Nanobody variants against a DUF3168 domain-containing protein

The target was a DUF3168 domain-containing protein from Rhodobacterales.

Target sequence: MSLALSGALQGAVYSALTGDAALVALVGAQIYDAPLPSGGALPLGEHVTLGEEVVKPFGSATSSGGVHDFDVVVHSTANGFAAAKTVAAAVSGVLVDASLAVTGGHLVSLQFLKAKAKRGVAPELRRIEMRFRAVVEDI

Starting nanobody, numbered sequentially along the chain: QLQLVESGGGLVQAGGSLRLSCTASGSYSLMGWFRQGPGKEREFVAYILVANGGTYYADSVKGRFTISRDNAKNTLYLQMNSLKSEDTAVYYCAAIGFEGDDMQLVWGKGTRVTVSS

Here is the predicted structure of the unmutated complex.
């Protein structure tokens, strides 16, 4: 699996999330496709980061691609899970069965696998770690 | 545990209207509608957020379909106007909620909508 397809998938996911008016109403511009710098101030309220990706290639003589398991993490400074859960639901609403344009590939499917609500360390008191699976065929 | 029951599907002529309903048990953060037409992949139609009522629609249904909910009845609606033959599909209610710390995505059994020309 080429690095271009992983980057293309991440770009497509980022574009889908930032293009959703309901999600943007919740978190504003606080959707990040890279880890926030360590030591910097955390965004107040809720923000979303695209996390780690694991790719398992597949292929035969006539077809090839990858199964991309990737994380999306909702971070919250709230004193409970309600706000984070609403943001996580919106993220899942955008991505489940989405038809995304992945440059250099064809997105076959995009499925929700699991999510866990977890307590964090102050000031990020709550987070929800979501995992999705995208099956992408090479073009 | 979240459970979903759809109703309201049927046969309708092009240009007509239908209203789908989905009654949920339990707590949820988002409810939505998806559909699968003959020989097609399941596709997103619309969702609504429980906390603030925010909605999002697929481009193919904007201006024709309206998603809404009734909190007192815990019921999701999809008002479908100006129906076209390409709207023929099984329509699925879906919901996202939490069971303890685990987020759950739950699907209904679906209700069939057939739009005749």
């Amino acid at each position: 699996m080429s690095l271009a397809l992983s980057g293309a998938l991440q770009g497509a996911v980022y574009s889908a999330l930032t293009g959703d008016a309901a999600l943007v109403a919740l978190v504003g511009a606080q959707i990040y496709d890279a880890p926030l710098p360590s030591g910097g101030a955390l965004p107040l309220g809720e923000h979303v980061t695209l996390g780690e990706e694991v790719v398992k290639p597949f292929g035969s003589a006539t077809s090839s691609g990858g199964v991309h398991d990737f994380d999306v993490v909702v971070h919250s400074t709230a004193n409970g899970f309600a706000a984070a859960k609403t943001v996580a639901a919106a993220v899942s609403g955008v991505l489940v069965d989405a038809s995304l344009a992945v440059t250099g590939g064809h997105l076959v499917s995009l499925q929700f696998l699991k999510a866990k609500a977890k307590r964090g360390v102050a000031p990020e008191l709550r987070r929800i770690e979501m995992r999705f699976r995208a099956v992408v065929e090479d073009i | 545990q979240l459970q979903l029951v759809e109703s309201g599907g049927g046969l309708v002529q092009a240009g007509g209207s239908l209203r789908l309903s989905c009654t949920a048990s339990g707590s949820y953060s988002l409810m939505g509608w998806f559909r699968q037409g003959p020989g097609k992949e399941r596709e997103f139609v619309a969702y609504i957020l429980v906390a603030n009522g925010g909605t999002y629609y697929a481009d193919s249904v904007k201006g024709r379909f309206t998603i809404s909910r009734d909190n007192a009845k815990n019921t999701l609606y999809l008002q479908m106007n100006s129906l076209k033959s390409e709207d023929t599909a099984v329509y699925y209610c879906a919901a996202i909620g939490f069971e303890g710390d685990d987020m759950q995505l739950v699907w209904g059994k679906g209700t069939r909508v057939t739009v005749s020309s």

All structures and binding effects described here were computed, not measured in a laboratory.

Trial 1 made the change Tyr47→Leu in the starting binder, the initial template. Tyr47, at the edge of CDR2, hydrogen-bonded to target Asp20 and lay against Ala22 and Gly93. The bottom line was poorer predicted binding, so tyrosine stayed. The variant could not be placed reliably, but leucine lacks both the hydroxyl and the broad ring, which may explain the loss.

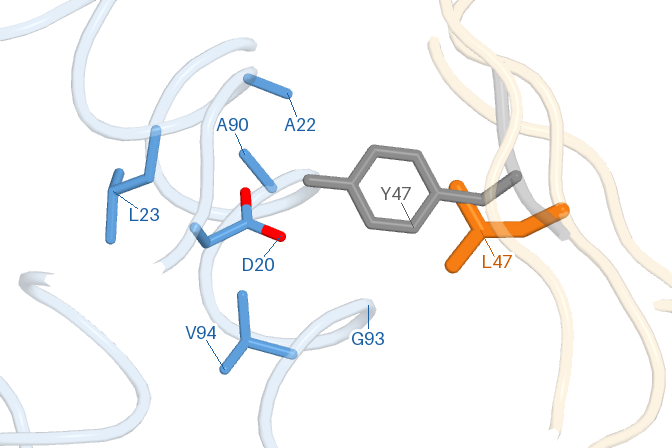
Tyr47→Leu near target Asp20, Ala22 and Gly93, with the old side chain gray, the new one orange and target residues blue. Dashes in these pictures mark polar contacts in a single prediction; only those that persist from model to model count as bonds in the text.

Trial 2 tested Asp102→Glu in CDR3, where the aspartate formed a salt bridge with target Lys116. The variant showed better predicted binding and became the template. Glu102 only grazed target Ala115 and Lys116. Elsewhere, binder Tyr47 gained contact with target Ala90, and binder Met103 lost contact with target Met130. These contacts did not readily explain the gain.

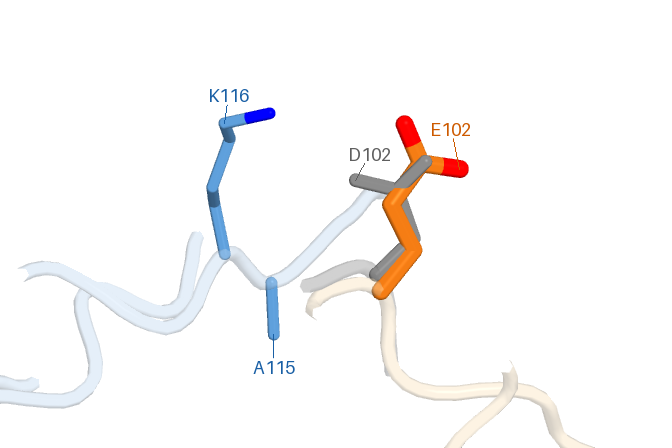
Asp102→Glu beside target Ala115 and Lys116.

Trial 3 introduced Ile96→Phe near the start of CDR3, where isoleucine rested on Ala89 and Ser92 of a target helix. The variant was predicted to bind less avidly than the template and was set aside. The ring met target Ser92 and Phe112, while binder Tyr47 and Leu49 lost their respective contacts with target Ala90 and Leu26. In this setting, the extra bulk may have disturbed packing nearby.

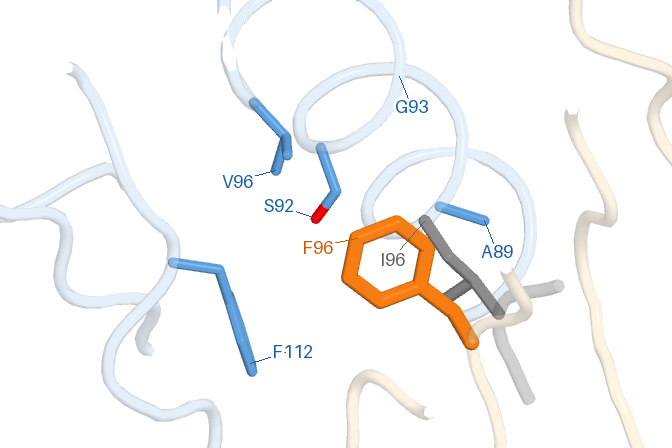
Ile96→Phe among target Ala89, Ser92 and Phe112.

Trial 4 tested Met103→His in CDR3. The methionine sat against target Ala88, Phe112 and Ala115, and its backbone hydrogen-bonded to that of Ala115. The binder with histidine was expected to bind far less avidly than the template, which was retained. No dependable pose emerged, but a rigid, polar ring probably suited this greasy patch poorly.

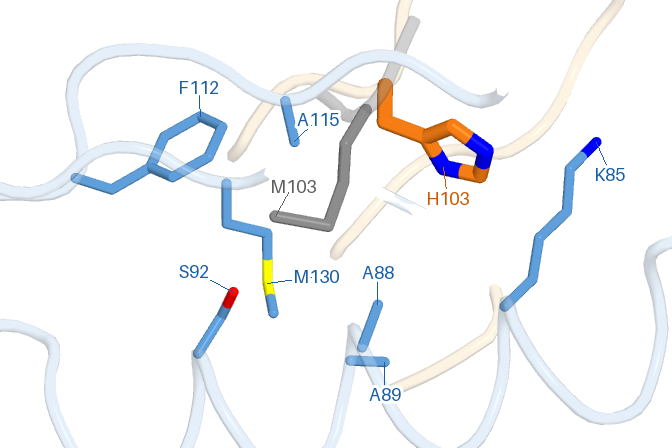
Met103→His overlaid on the template's pose, with target Ala88, Phe112 and Ala115.

Trial 5 reversed a binder charge with Glu102→Arg, at a position that only brushed target Ala115 and Lys116. The prediction was much poorer binding, and glutamate remained. The variant's placement was uncertain. Repulsion from target Lys116 was a plausible cause, since both acidic residues fared better here than arginine.

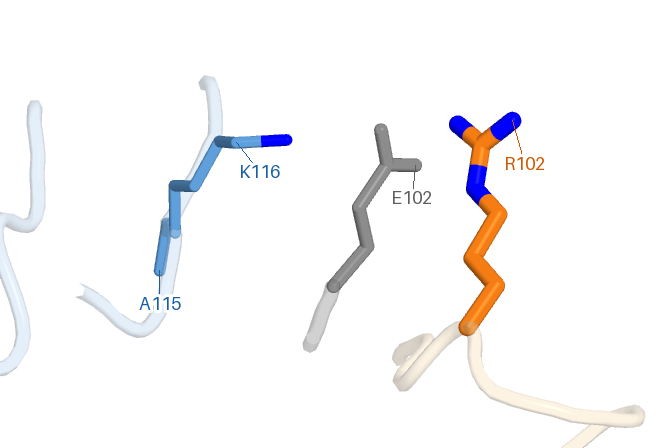
Glu102→Arg overlaid on the template's pose, next to target Ala115 and Lys116.

Trial 6 made the change Leu105→Arg late in CDR3, where leucine touched Val96 in a target loop. The variant showed far weaker computed binding and was dropped. Its contacts could not be assigned with confidence, though putting a charge against a nonpolar valine would probably cost hydration and offer little in return.

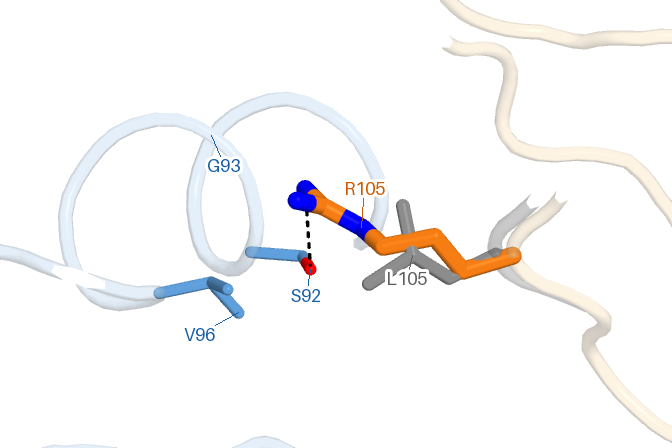
Leu105→Arg near target Ser92, Gly93 and Val96.

Trial 7 tried Met103→Pro, replacing the binder residue that packed against target Ala88 and Phe112 and paired with the backbone of Ala115. The variant was predicted to bind far less avidly than the template, so methionine stayed. There was no trustworthy pose. Proline has no amide hydrogen to donate and little reach, so it may have compromised both backbone pairing and packing.

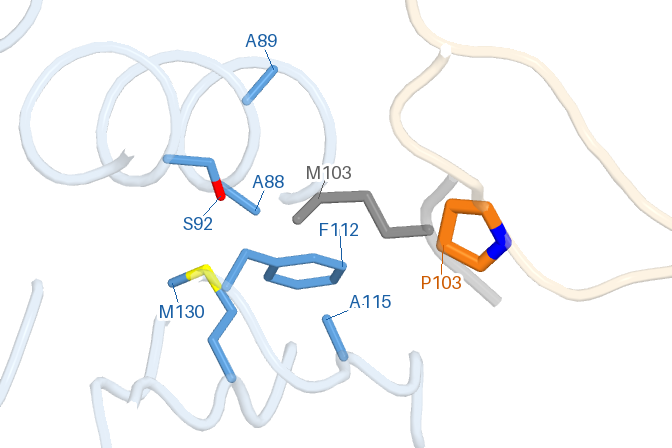
Met103→Pro overlaid on the template's pose, with target Ala88, Phe112 and Ala115.

Trial 8 introduced Gly54→Arg in CDR2, where glycine made only glancing contact with target Ala22. This binder was expected to bind much less avidly than the template and was not kept. Without a reliable pose the cause remained open: arginine may have crowded the target helix, or the loop may have needed glycine's flexibility.

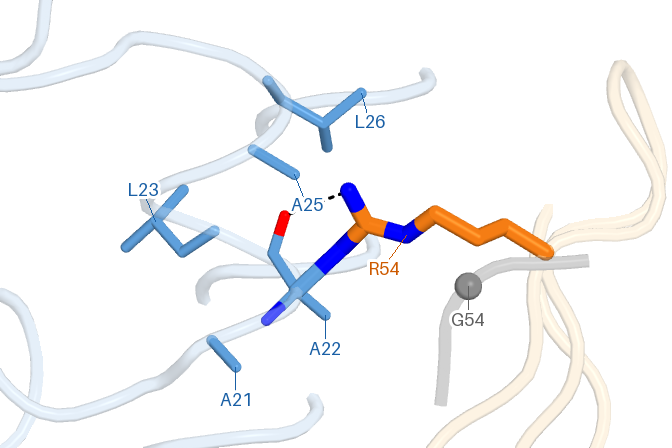
Gly54→Arg near target Ala21, Ala22 and Leu26.

Trial 9 tested Ser29→Glu in CDR1, where serine scarcely reached Lys85 and Ala89 on a target helix. The result was greatly improved predicted binding, and the variant became the template. Glu29 lay against target Lys85 and Thr86, and binder Asp101 gained packing against target Ala117. The longer side chain probably closed a gap, and its charge may have complemented the lysine, although no salt bridge was modelled.

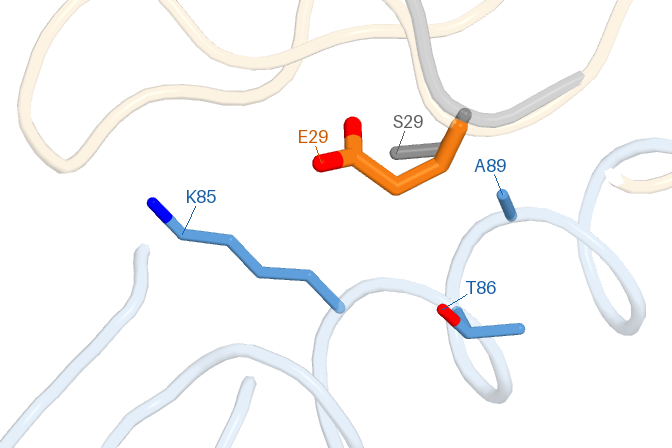
Ser29→Glu beside target Lys85, Thr86 and Ala89.

Trial 10 applied Tyr47→Leu to the new template, whose tyrosine hydrogen-bonded to target Asp20 and packed against it, Ala22, Ala90 and Gly93. The variant showed far poorer predicted binding and was discarded. Again it could not be placed with confidence. Losses in both backgrounds suggested that leucine could not replace tyrosine's combination of polar tip and flat surface.

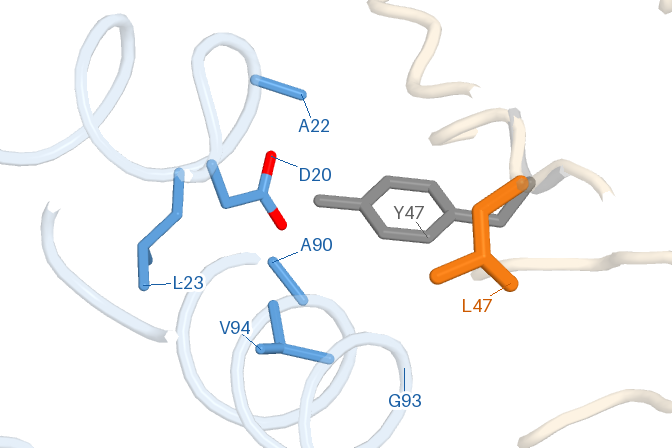
Tyr47→Leu overlaid on the template's pose, with target Asp20, Ala22, Ala90 and Gly93.

Trial 11 made the change Asp101→Glu in CDR3. The aspartate touched target Lys116 and Ala117 and shared a backbone hydrogen bond with the latter. The variant was predicted to bind about as well as the template, which stayed in place. Glu101 kept the hydrogen bond but not the packing, and binder Arg42 lost packing against target Asp97. The backbone bond, available to either acid, may have mattered most here.

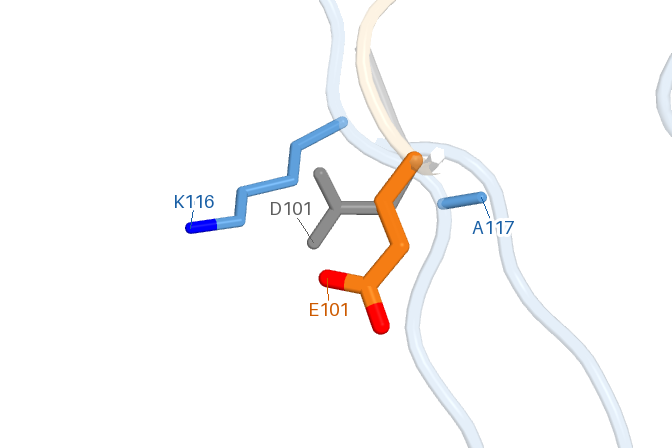
Asp101→Glu beside target Lys116 and Ala117.

Trial 12 introduced Thr55→Ile in CDR2, where threonine only skimmed target Ala22. The binder with isoleucine was expected to bind far less avidly than the template, so threonine remained. Ile55 made equally little contact. Binder Glu29 traded target Thr86 for Ala89, and binder Tyr47 lost target Ala90. An indirect shift in fit was possible, but the contacts did not explain so large a loss.

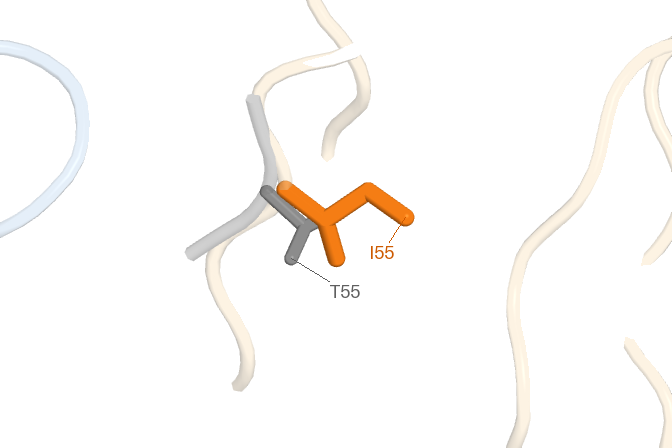
Thr55→Ile, with no target residue near enough to be drawn.

Trial 13 tested Met103→Leu, at the binder position that contacted target Ala88, Phe112 and Ala115. The computed verdict was much poorer binding, and the template was unchanged. Leucine kept Phe112, Ala115 and the backbone hydrogen bond but lost Ala88, which binder Phe98 now touched. Binder Arg42 also lost packing against target Asp97. Being hydrophobic was apparently not enough, and the site may have needed methionine's long, unbranched shape.

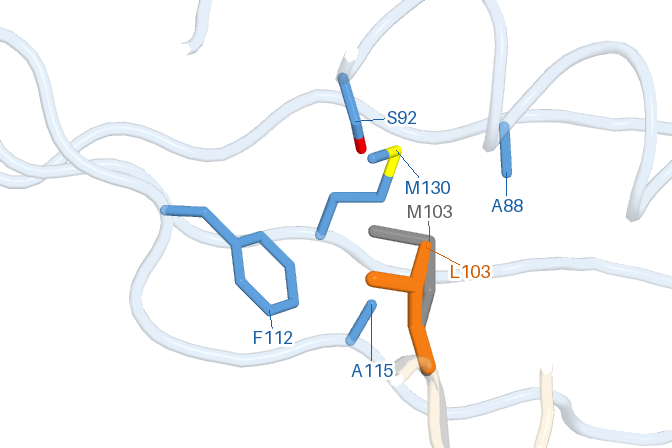
Met103→Leu among target Ala88, Phe112, Ala115 and Met130.

Trial 14 applied Ile96→Phe to the current template, whose isoleucine still rested on target Ala89 and Ser92. The variant showed better predicted binding and became the template. The ring now lay across target Ser92, Gly93 and Val96, where glycine's lack of a side chain probably left room. The background differed from that of trial 3 only by binder Glu29, which may have seated the binder so that the ring fitted differently.

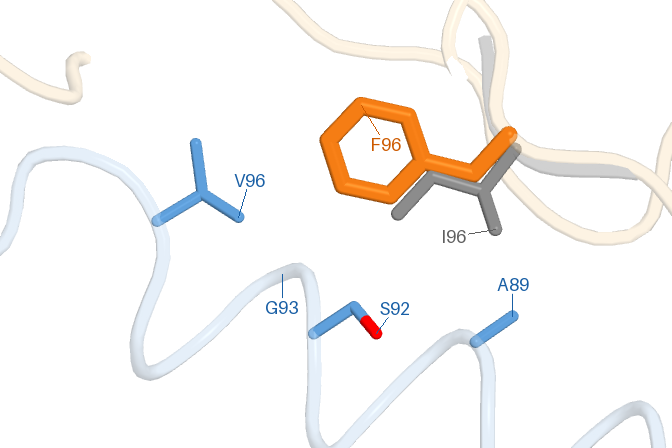
Ile96→Phe among target Ala89, Ser92, Gly93 and Val96.

Trial 15 tried Tyr56→Asn at the end of CDR2, where tyrosine leaned on Asp20 in a target loop. The variant was predicted to bind about as well as the template and was not carried forward. Asparagine kept that contact and added a hydrogen bond to Asp20, which perhaps only offset the loss of the ring's surface.

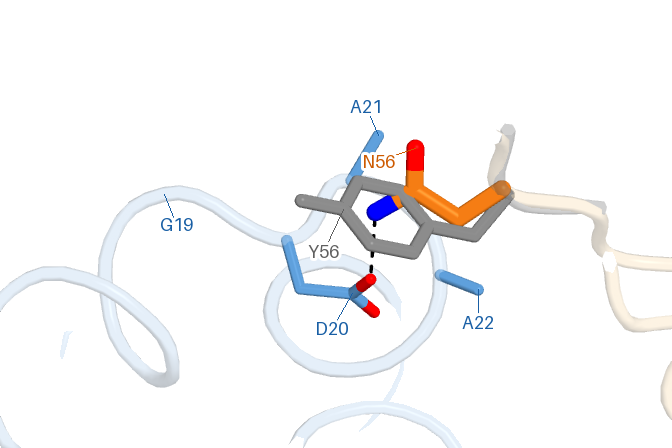
Tyr56→Asn near target Gly19, Asp20, Ala21 and Ala22.

The best design overall carried Ser29→Glu + Ile96→Phe + Asp102→Glu. It was predicted to bind far better than the start, with a confidently modelled interface.

Final sequence: QLQLVESGGGLVQAGGSLRLSCTASGSYELMGWFRQGPGKEREFVAYILVANGGTYYADSVKGRFTISRDNAKNTLYLQMNSLKSEDTAVYYCAAFGFEGDEMQLVWGKGTRVTVSS

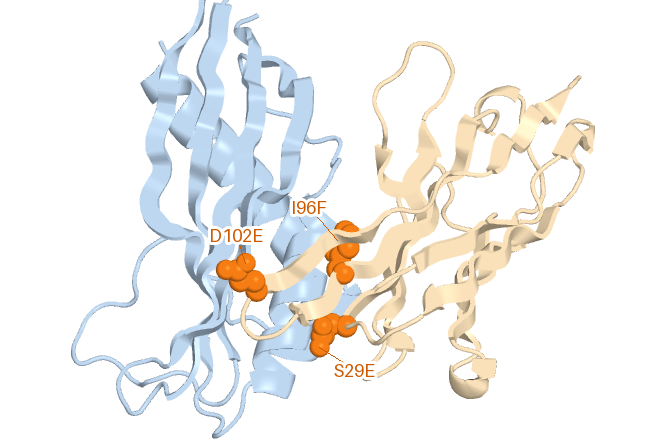
The whole final complex, with the target pale blue, the binder pale orange and the side chains that differ from the start as orange spheres.

The predictions favored a binder that covered the target's largely nonpolar surface and placed acids near its lysines. Binder position 103 did best with methionine against target Phe112 and Ala115, and position 47 with tyrosine reaching target Asp20, Ala90 and Gly93. Glutamate was preferred at binder positions 29 and 102, near target Lys85 and Lys116 respectively. Phenylalanine at binder position 96 helped only with Glu29 present. Backbone hydrogen bonds joined binder positions 101 and 103 to a target strand. Position 101 accepted either acid, and position 56 either tyrosine or asparagine. Other modelled contacts, including the salt bridge from binder Arg42 to target Asp97, were not tested directly.

On the binder, the predictions disfavored arginine at 54, 102 or 105, leucine at 47, isoleucine at 55, and histidine, proline or even leucine at 103. They favored keeping Gly54 and Thr55 although these hardly touched the target, so sparse contact did not mean that a position was free to change.